# Nanobody variants against a phage gp6-like head-tail connector protein

The target was the phage gp6-like head-tail connector protein from Bacteroidales.

Target sequence: MELPISLELAKAHLRVGDSSHDDELIAAKLEMAFGVAEDATNRTLRTMSVDELPPAVCAAILLILGTLYDNESDNVVGRSVSELSLTAEKLLLPWRITPYGDV

Starting nanobody, numbered sequentially along the chain: QVQLVESGGGLVQPGGSLRLSCAASGFTLSDSYMTWVRQAPGKGPEWIATIATLGITRYADSTKGRFTISRDNAKNTLYLQMTSLKPEDTALYYCARERYSLYDNRVKIYRGPGTQVTVSS

The predicted pose of the binder on its target:
């Protein structure tokens, strides 16, 4: 199933040009960035259509991807405090649903 | 072993204040989205406030301006400062650690047993 952010858009954001050298790495990091955003929003984002994904959420996922791509460490499970920016969290939090009822 | 233990509840008069504490062990508090929830008798759980991993906070409209979520990372402890308390704030208050599972697309909730807050004259 295709993610609602294309590999081409991800590569454009990372400014890697025409190179396909890192395509498998970028695709894996994009999946990880979706996981981070899904944790922040409590939503299944990866199965949305392109039209369903809010632009703010798309922007946040691309920011997370940039952090993951620039970072040689794959320690995403613990989420590094230093590079998942306040900007990314601020973009995602309005989209967080709570499992406890009406907000 | 993940554990959350709330304290600081009790009986308080309308207009009063309380600070609830939630001591966390088995994980680093700032690595998770942490939430206060309350449940009044005969009602479903009500979300109160969340603090995000980088410290950004969100509040339910019913308690916005009266309650403040905070944490002390050195003590691995979450707080809820409550002011201007009303009888309708009477409930069991508990803290929760929220983890989204990519495996089954569900939020896993780790919660404590709660601390009772009773607002009555």

All structures and binding outcomes below were predicted by computation, and none was measured.

## Round 1: N105V

The starting nanobody served as the first lead. N105V replaced its Asn105, a CDR3 residue that only grazed target Thr44.

The change was predicted to be strongly deleterious and was discarded. The variant could not be placed reliably on the target. So faint a contact does not explain so large a loss, although asparagine may have supported a loop shape that β-branched valine disfavored.

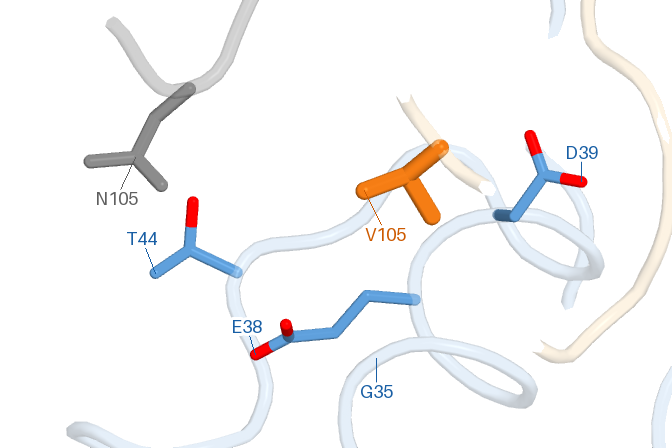
N105V laid onto the lead's pose near target Gly35, Glu38, Asp39 and Thr44, with the old side chain gray, the new one orange and target residues blue. Only one of the repeated predictions is pictured each time, with dashes for its possible hydrogen bonds; the discussion ignores those that don't recur across predictions.

## Round 2: L54D

L54D put a carboxylate in CDR2, where Leu54 lay against target Leu84, Ser85, Leu86 and Glu89 and formed a backbone hydrogen bond to Glu89.

Aspartate was predicted to be damaging, so leucine stayed. The nanobody adopted a different pose, with Asp54 just brushing target Arg46. A short, charged side chain probably suited neither the target's leucines nor the like charge of Glu89.

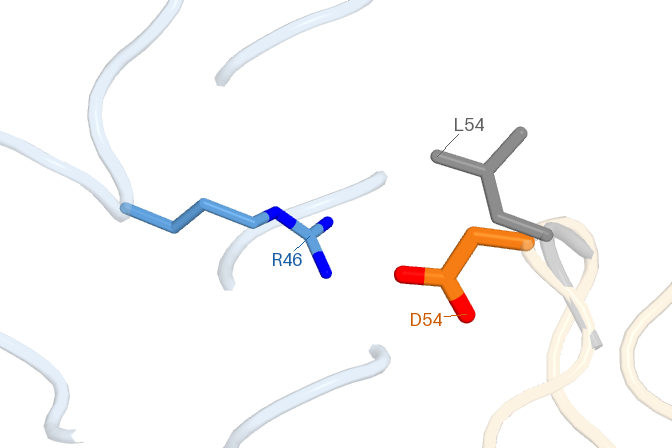
L54D near target Arg46, with the previous binder laid onto the new pose.

## Round 3: R58K

Arg58 in CDR2 rested against target Leu93. R58K exchanged it for another long, positively charged residue.

The change was predicted to be neutral, and the current lead kept arginine. Lys58 still met Leu93 and hydrogen-bonded to the backbone of target Arg96, while binder Tyr33 lost its Leu93 contact. Either flexible, basic side chain appeared able to fill this position.

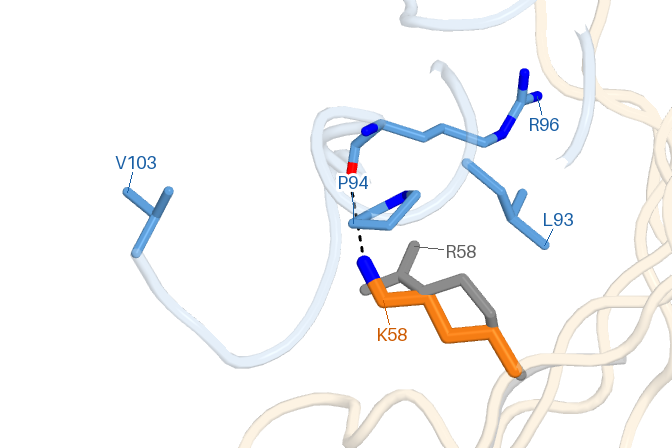
R58K with target Leu93, Pro94, Arg96 and Val103.

## Round 4: L54R+I109V

L54R+I109V altered two loops. In CDR2, Leu54 had touched the target's Leu84 to Leu86 stretch and Glu89; in CDR3, Ile109 had touched target Tyr100.

Together the changes were predicted to be deleterious, and neither was kept. No dependable pose emerged. Arginine may have fitted the leucine patch poorly, or valine may have covered target Tyr100 less well, but their effects could not be separated.

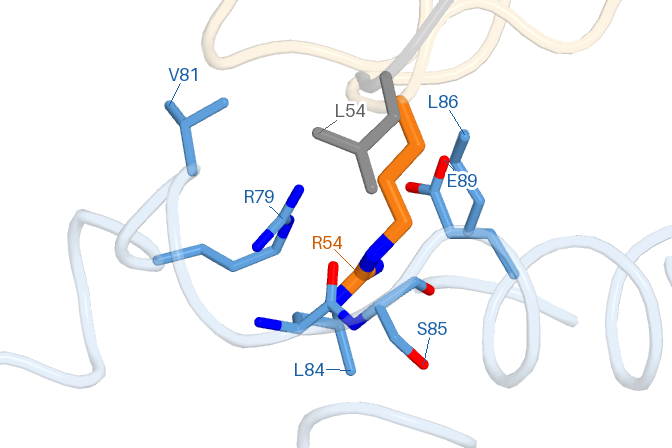
L54R laid onto the lead's pose beside target Arg79, Val81, Leu84, Ser85, Leu86 and Glu89.

## Round 5: D31L+Y33M

Both changes in D31L+Y33M fell in CDR1. Asp31 had no persistent target contact, whereas Tyr33 nestled among target Asp39, Ala40, Leu93 and Arg96 and hydrogen-bonded to Glu89.

This pair was predicted to be severely damaging and was dropped. The binding geometry became uncertain. Losing the well-connected aromatic ring was a plausible cause, though the new leucine could also have contributed.

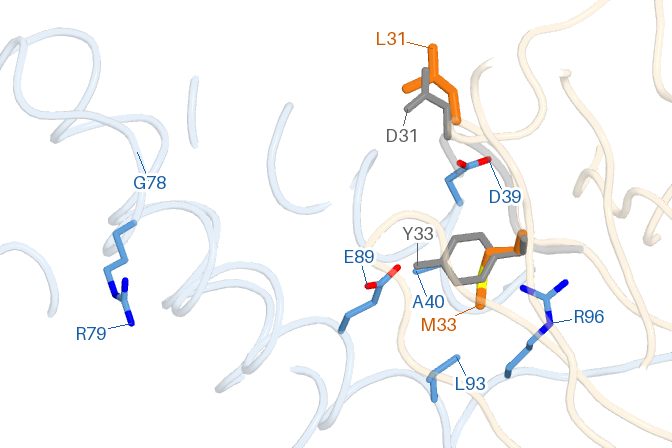
D31L+Y33M with target Asp39, Ala40, Gly78, Arg79, Glu89, Leu93 and Arg96.

## Round 6: V107Y

V107Y enlarged Val107, a CDR3 residue in contact with target Asn42 and Pro99.

The larger residue was predicted to be deleterious, and valine remained. Tyr107 kept both contacts, and binder Ile109 gained one with Pro99. However, binder Glu98 lost its hydrogen bond and packing with target Tyr100, and the binder's own Tyr100 lost touch with target Glu38. Accommodating the ring apparently disturbed other parts of CDR3.

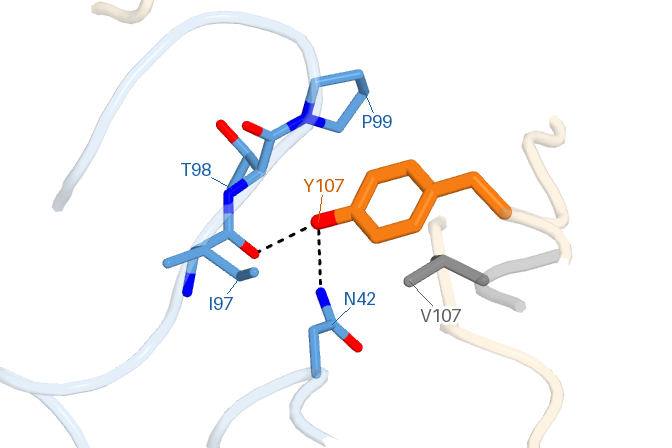
V107Y with target Asn42, Ile97, Thr98 and Pro99.

## Round 7: A52L

Ala52 in CDR2 sat against Glu89 and Leu93, one turn apart on a target helix. A52L replaced its methyl group with a branched chain.

The change was predicted to be highly damaging and was rejected. No convincing complex was obtained. Alanine probably allowed CDR2 to approach the helix closely, in a space too tight for leucine.

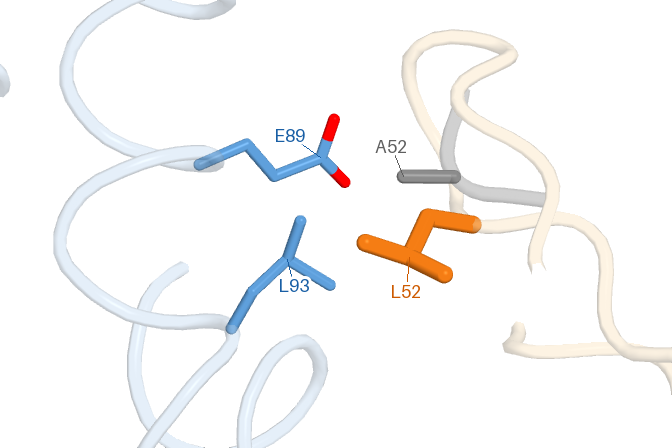
A52L with target Glu89 and Leu93.

## Round 8: V107P

V107P placed proline at the CDR3 position where valine met target Asn42 and Pro99.

Proline was predicted to be strongly deleterious, a larger loss than with tyrosine, and the current lead stood. The variant had no well-defined pose. Proline restricts backbone angles and lacks an amide hydrogen, so it may have distorted the loop.

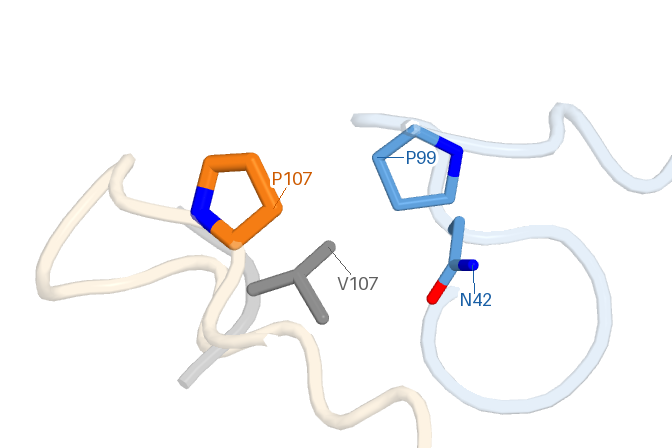
V107P with target Asn42 and Pro99.

## Round 9: E98Q

Glu98 in CDR3 formed a salt bridge with target Arg96, and both packed against and hydrogen-bonded to target Tyr100. E98Q converted its carboxylate to an amide.

This change was predicted to be severely damaging and was not adopted. The nanobody's position on the target became unclear. Because glutamine is nearly the same size as glutamate, the result suggested that the negative charge facing Arg96 mattered.

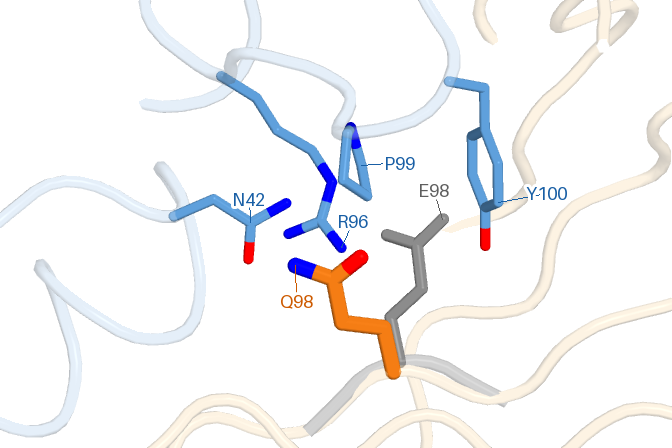
E98Q laid onto the lead's pose near target Asn42, Arg96, Pro99 and Tyr100.

## Round 10: Y33V

Y33V changed only the CDR1 tyrosine, which spanned target Asp39, Ala40, Leu93 and Arg96 and hydrogen-bonded to Glu89.

Valine was predicted to be strongly deleterious, so tyrosine was retained. The model offered no trustworthy contacts. Although hydrophobic, valine presumably lacked the reach to bridge these separate parts of the target.

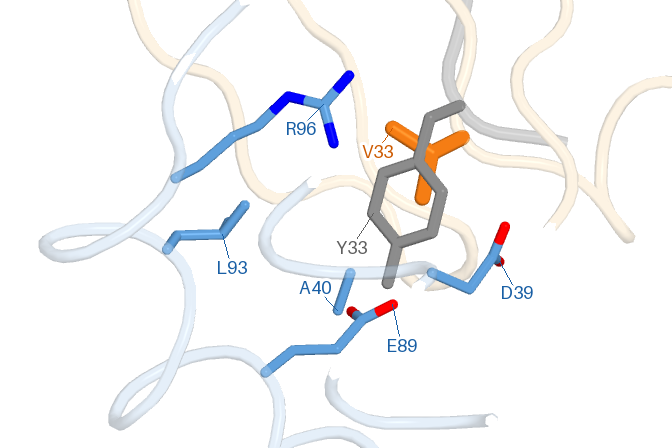
Y33V with target Asp39, Ala40, Glu89, Leu93 and Arg96.

## Round 11: L54S

L54S put a small polar residue in place of Leu54 in CDR2, which covered target Leu84, Ser85, Leu86 and Glu89.

The change was predicted to be damaging and was set aside. Ser54 kept the backbone hydrogen bond to Glu89 and added one through its side chain, and binder Glu98 gained a hydrogen bond to target Asn42. Leucine's packing was gone, however, and the polar gains apparently did not repay it. As with aspartate, the result pointed to a need for nonpolar bulk here.

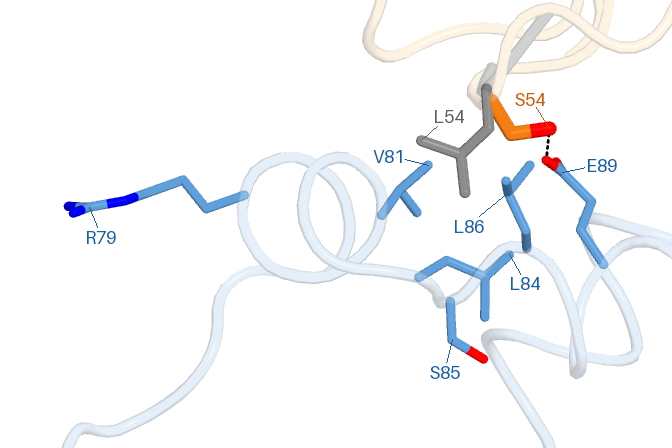
L54S with target Arg79, Val81, Leu84, Ser85, Leu86 and Glu89.

## Round 12: Y33N

Y33N introduced an amide where the CDR1 tyrosine hydrogen-bonded to target Glu89 and lay among Asp39, Ala40, Leu93 and Arg96.

Asparagine was predicted to be highly damaging, leaving the current lead unchanged. No reliable binding mode was found. Hydrogen-bonding ability alone seemed a poor substitute for a broad ring with a hydroxyl at its tip.

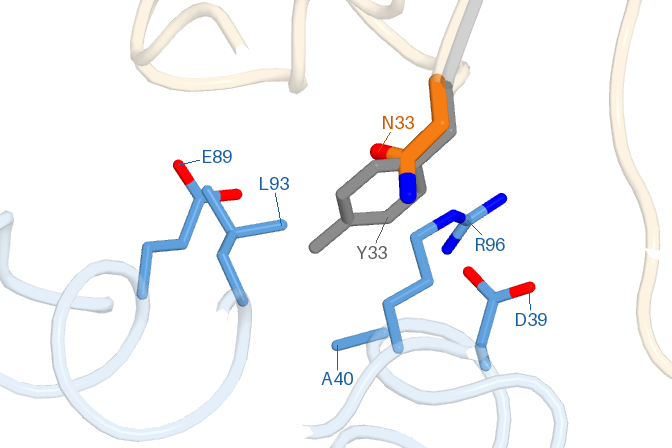
Y33N laid onto the lead's pose among target Asp39, Ala40, Glu89, Leu93 and Arg96.

## Round 13: R58Y

R58Y brought an aromatic ring to the CDR2 position where arginine leaned on target Leu93.

The change was predicted to be strongly deleterious and was discarded. The complex could not be modelled with confidence. Since lysine had been tolerated, the position probably favored flexibility, positive charge or both, which tyrosine could not supply.

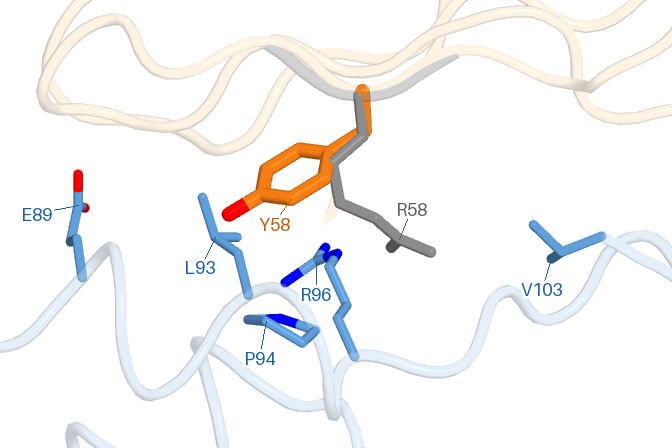
R58Y laid onto the lead's pose near target Glu89, Leu93, Pro94, Arg96 and Val103.

## Round 14: R58Q+E98S

R58Q+E98S neutralized two binder residues: Arg58, which touched target Leu93, and Glu98, which engaged target Arg96 and Tyr100.

The combination was predicted to be severely damaging, and both original residues stayed. Its pose was unresolved. Loss of the salt bridge to Arg96 would agree with the E98Q result, but the share due to R58Q remained unknown.

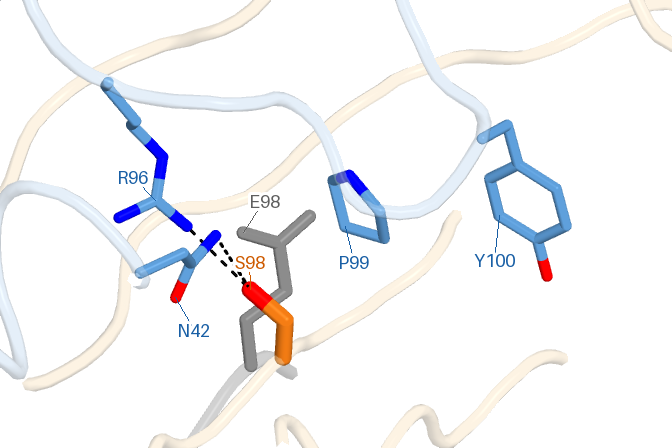
E98S with target Asn42, Arg96, Pro99 and Tyr100.

## Round 15: Y33S

Y33S kept a hydroxyl at the CDR1 position whose tyrosine reached target Glu89 and contacted Asp39, Ala40, Leu93 and Arg96.

Serine was predicted to be highly deleterious and was not kept. It yielded no credible placement on the target. Taken with valine and asparagine, it suggested that the size and shape of the ring mattered, whatever the polarity of the replacement.

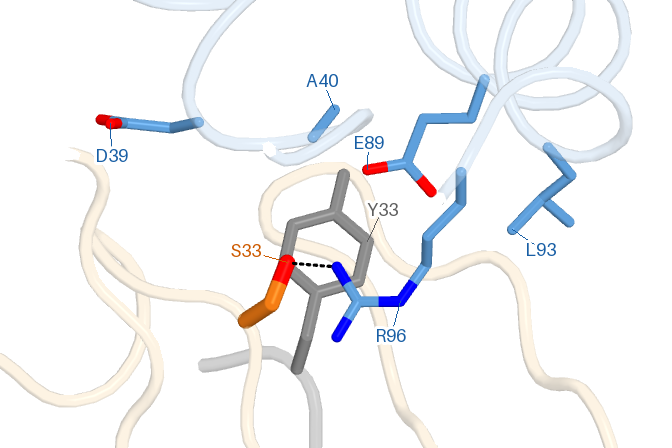
Y33S with target Asp39, Ala40, Glu89, Leu93 and Arg96.

## Round 16: I56V+L102D

I56V+L102D shortened Ile56 in CDR2, which lay along target Leu86, Glu89, Lys90 and Leu93. It also put an acidic residue in place of Leu102 in CDR3, which touched target Gly35 and Glu38.

The pair was predicted to be beneficial, and both changes entered the current lead. Val56 kept Glu89, Lys90 and Leu93 but lost Leu86, Asp102 made no lasting contact, and binder Tyr33 lost its hydrogen bond to Glu89. These losses did not explain the improvement, and neither change could be credited alone.

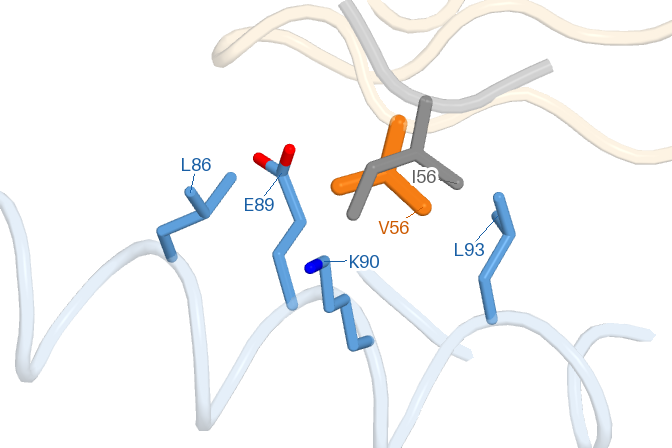
I56V with target Leu86, Glu89, Lys90 and Leu93.

## Round 17: L29F

L29F, made on the lead carrying I56V+L102D, enlarged Leu29, a CDR1 residue with no consistent target contact.

Phenylalanine was predicted to be advantageous and was carried forward. It too made no regular contact with the target. Elsewhere, binder Val56 gained target Leu86, binder Ala52 lost target Leu93, and binder Tyr100 lost its packing against target Asp39. The contacts gave no clear reason for the gain. This position usually points into a nanobody's core, so the ring may have helped to support CDR1.

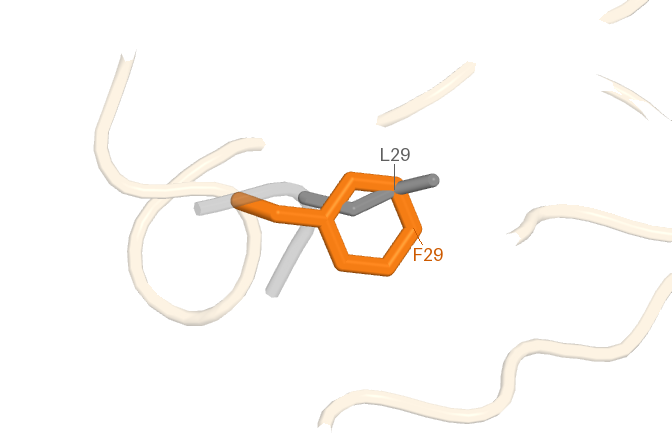
L29F, with no target residue close enough to be drawn.

## Round 18: T53K

Thr53 in CDR2 hydrogen-bonded to target Glu89. T53K gave this position a longer, positively charged side chain.

The change was predicted to be beneficial, and the variant became the current lead. Lys53 formed a salt bridge with target Asp39 while its backbone hydrogen-bonded to Glu89. Binder Tyr33 and Tyr100 gained packing against Asp39, and Ala52 regained target Leu93, although Tyr33 lost Leu93 and Val56 lost target Leu86. Lysine probably helped by reaching a second acidic residue while the loop stayed anchored to the first.

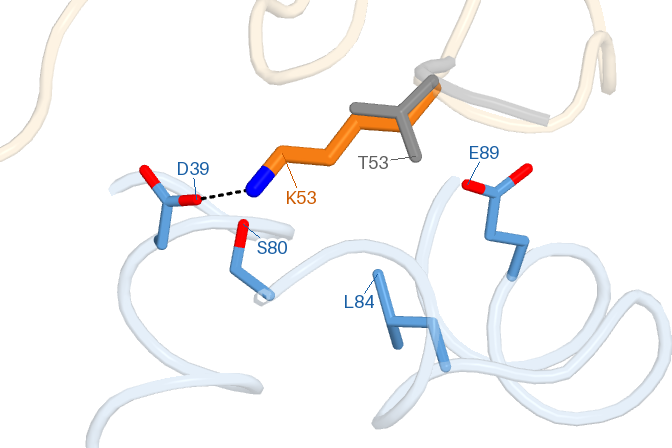
T53K with target Asp39, Ser80, Leu84 and Glu89.

## The final design and what the target favors

The best design overall carried L29F+T53K+I56V+L102D. It was predicted to bind far better than the starting nanobody, and its interface was modelled with confidence.

Final sequence: QVQLVESGGGLVQPGGSLRLSCAASGFTFSDSYMTWVRQAPGKGPEWIATIAKLGVTRYADSTKGRFTISRDNAKNTLYLQMTSLKPEDTALYYCARERYSDYDNRVKIYRGPGTQVTVSS

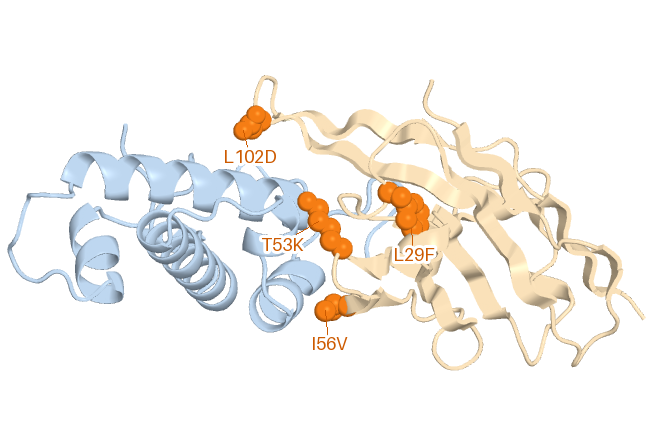
The whole final complex, with the target pale blue, the binder pale orange and the side chains that differ from the start as orange spheres.

The predictions favored tyrosine at binder position 33, against target Asp39, Ala40 and Arg96, together with complementary charges: binder Glu98 facing target Arg96, and binder Lys53 facing target Asp39. Along the target's Leu84 to Leu93 stretch, they favored a CDR2 with a small residue at 52, a hydrophobic leucine at 54 and a flexible, basic residue at 58. Val56 also lay on this surface but was favored only as tested, together with Asp102. Phe29 appeared to help indirectly.

In the final model, binder Thr35, Val37, Pro45, Trp47, Glu98 and Ile109 surrounded target Tyr100, while the binder's own Tyr100 lay against target Glu38, Asp39, Asn42 and Arg43 and hydrogen-bonded to Thr44. Of these binder residues only Glu98 was changed alone, so preferences at the others remained open.

The predictions disfavored shrinking binder Tyr33, neutralizing Glu98, adding bulk at 52, making 54 polar or charged, and placing tyrosine at 58. In CDR3 they favored keeping asparagine over valine at 105, and a compact valine over tyrosine or proline at 107.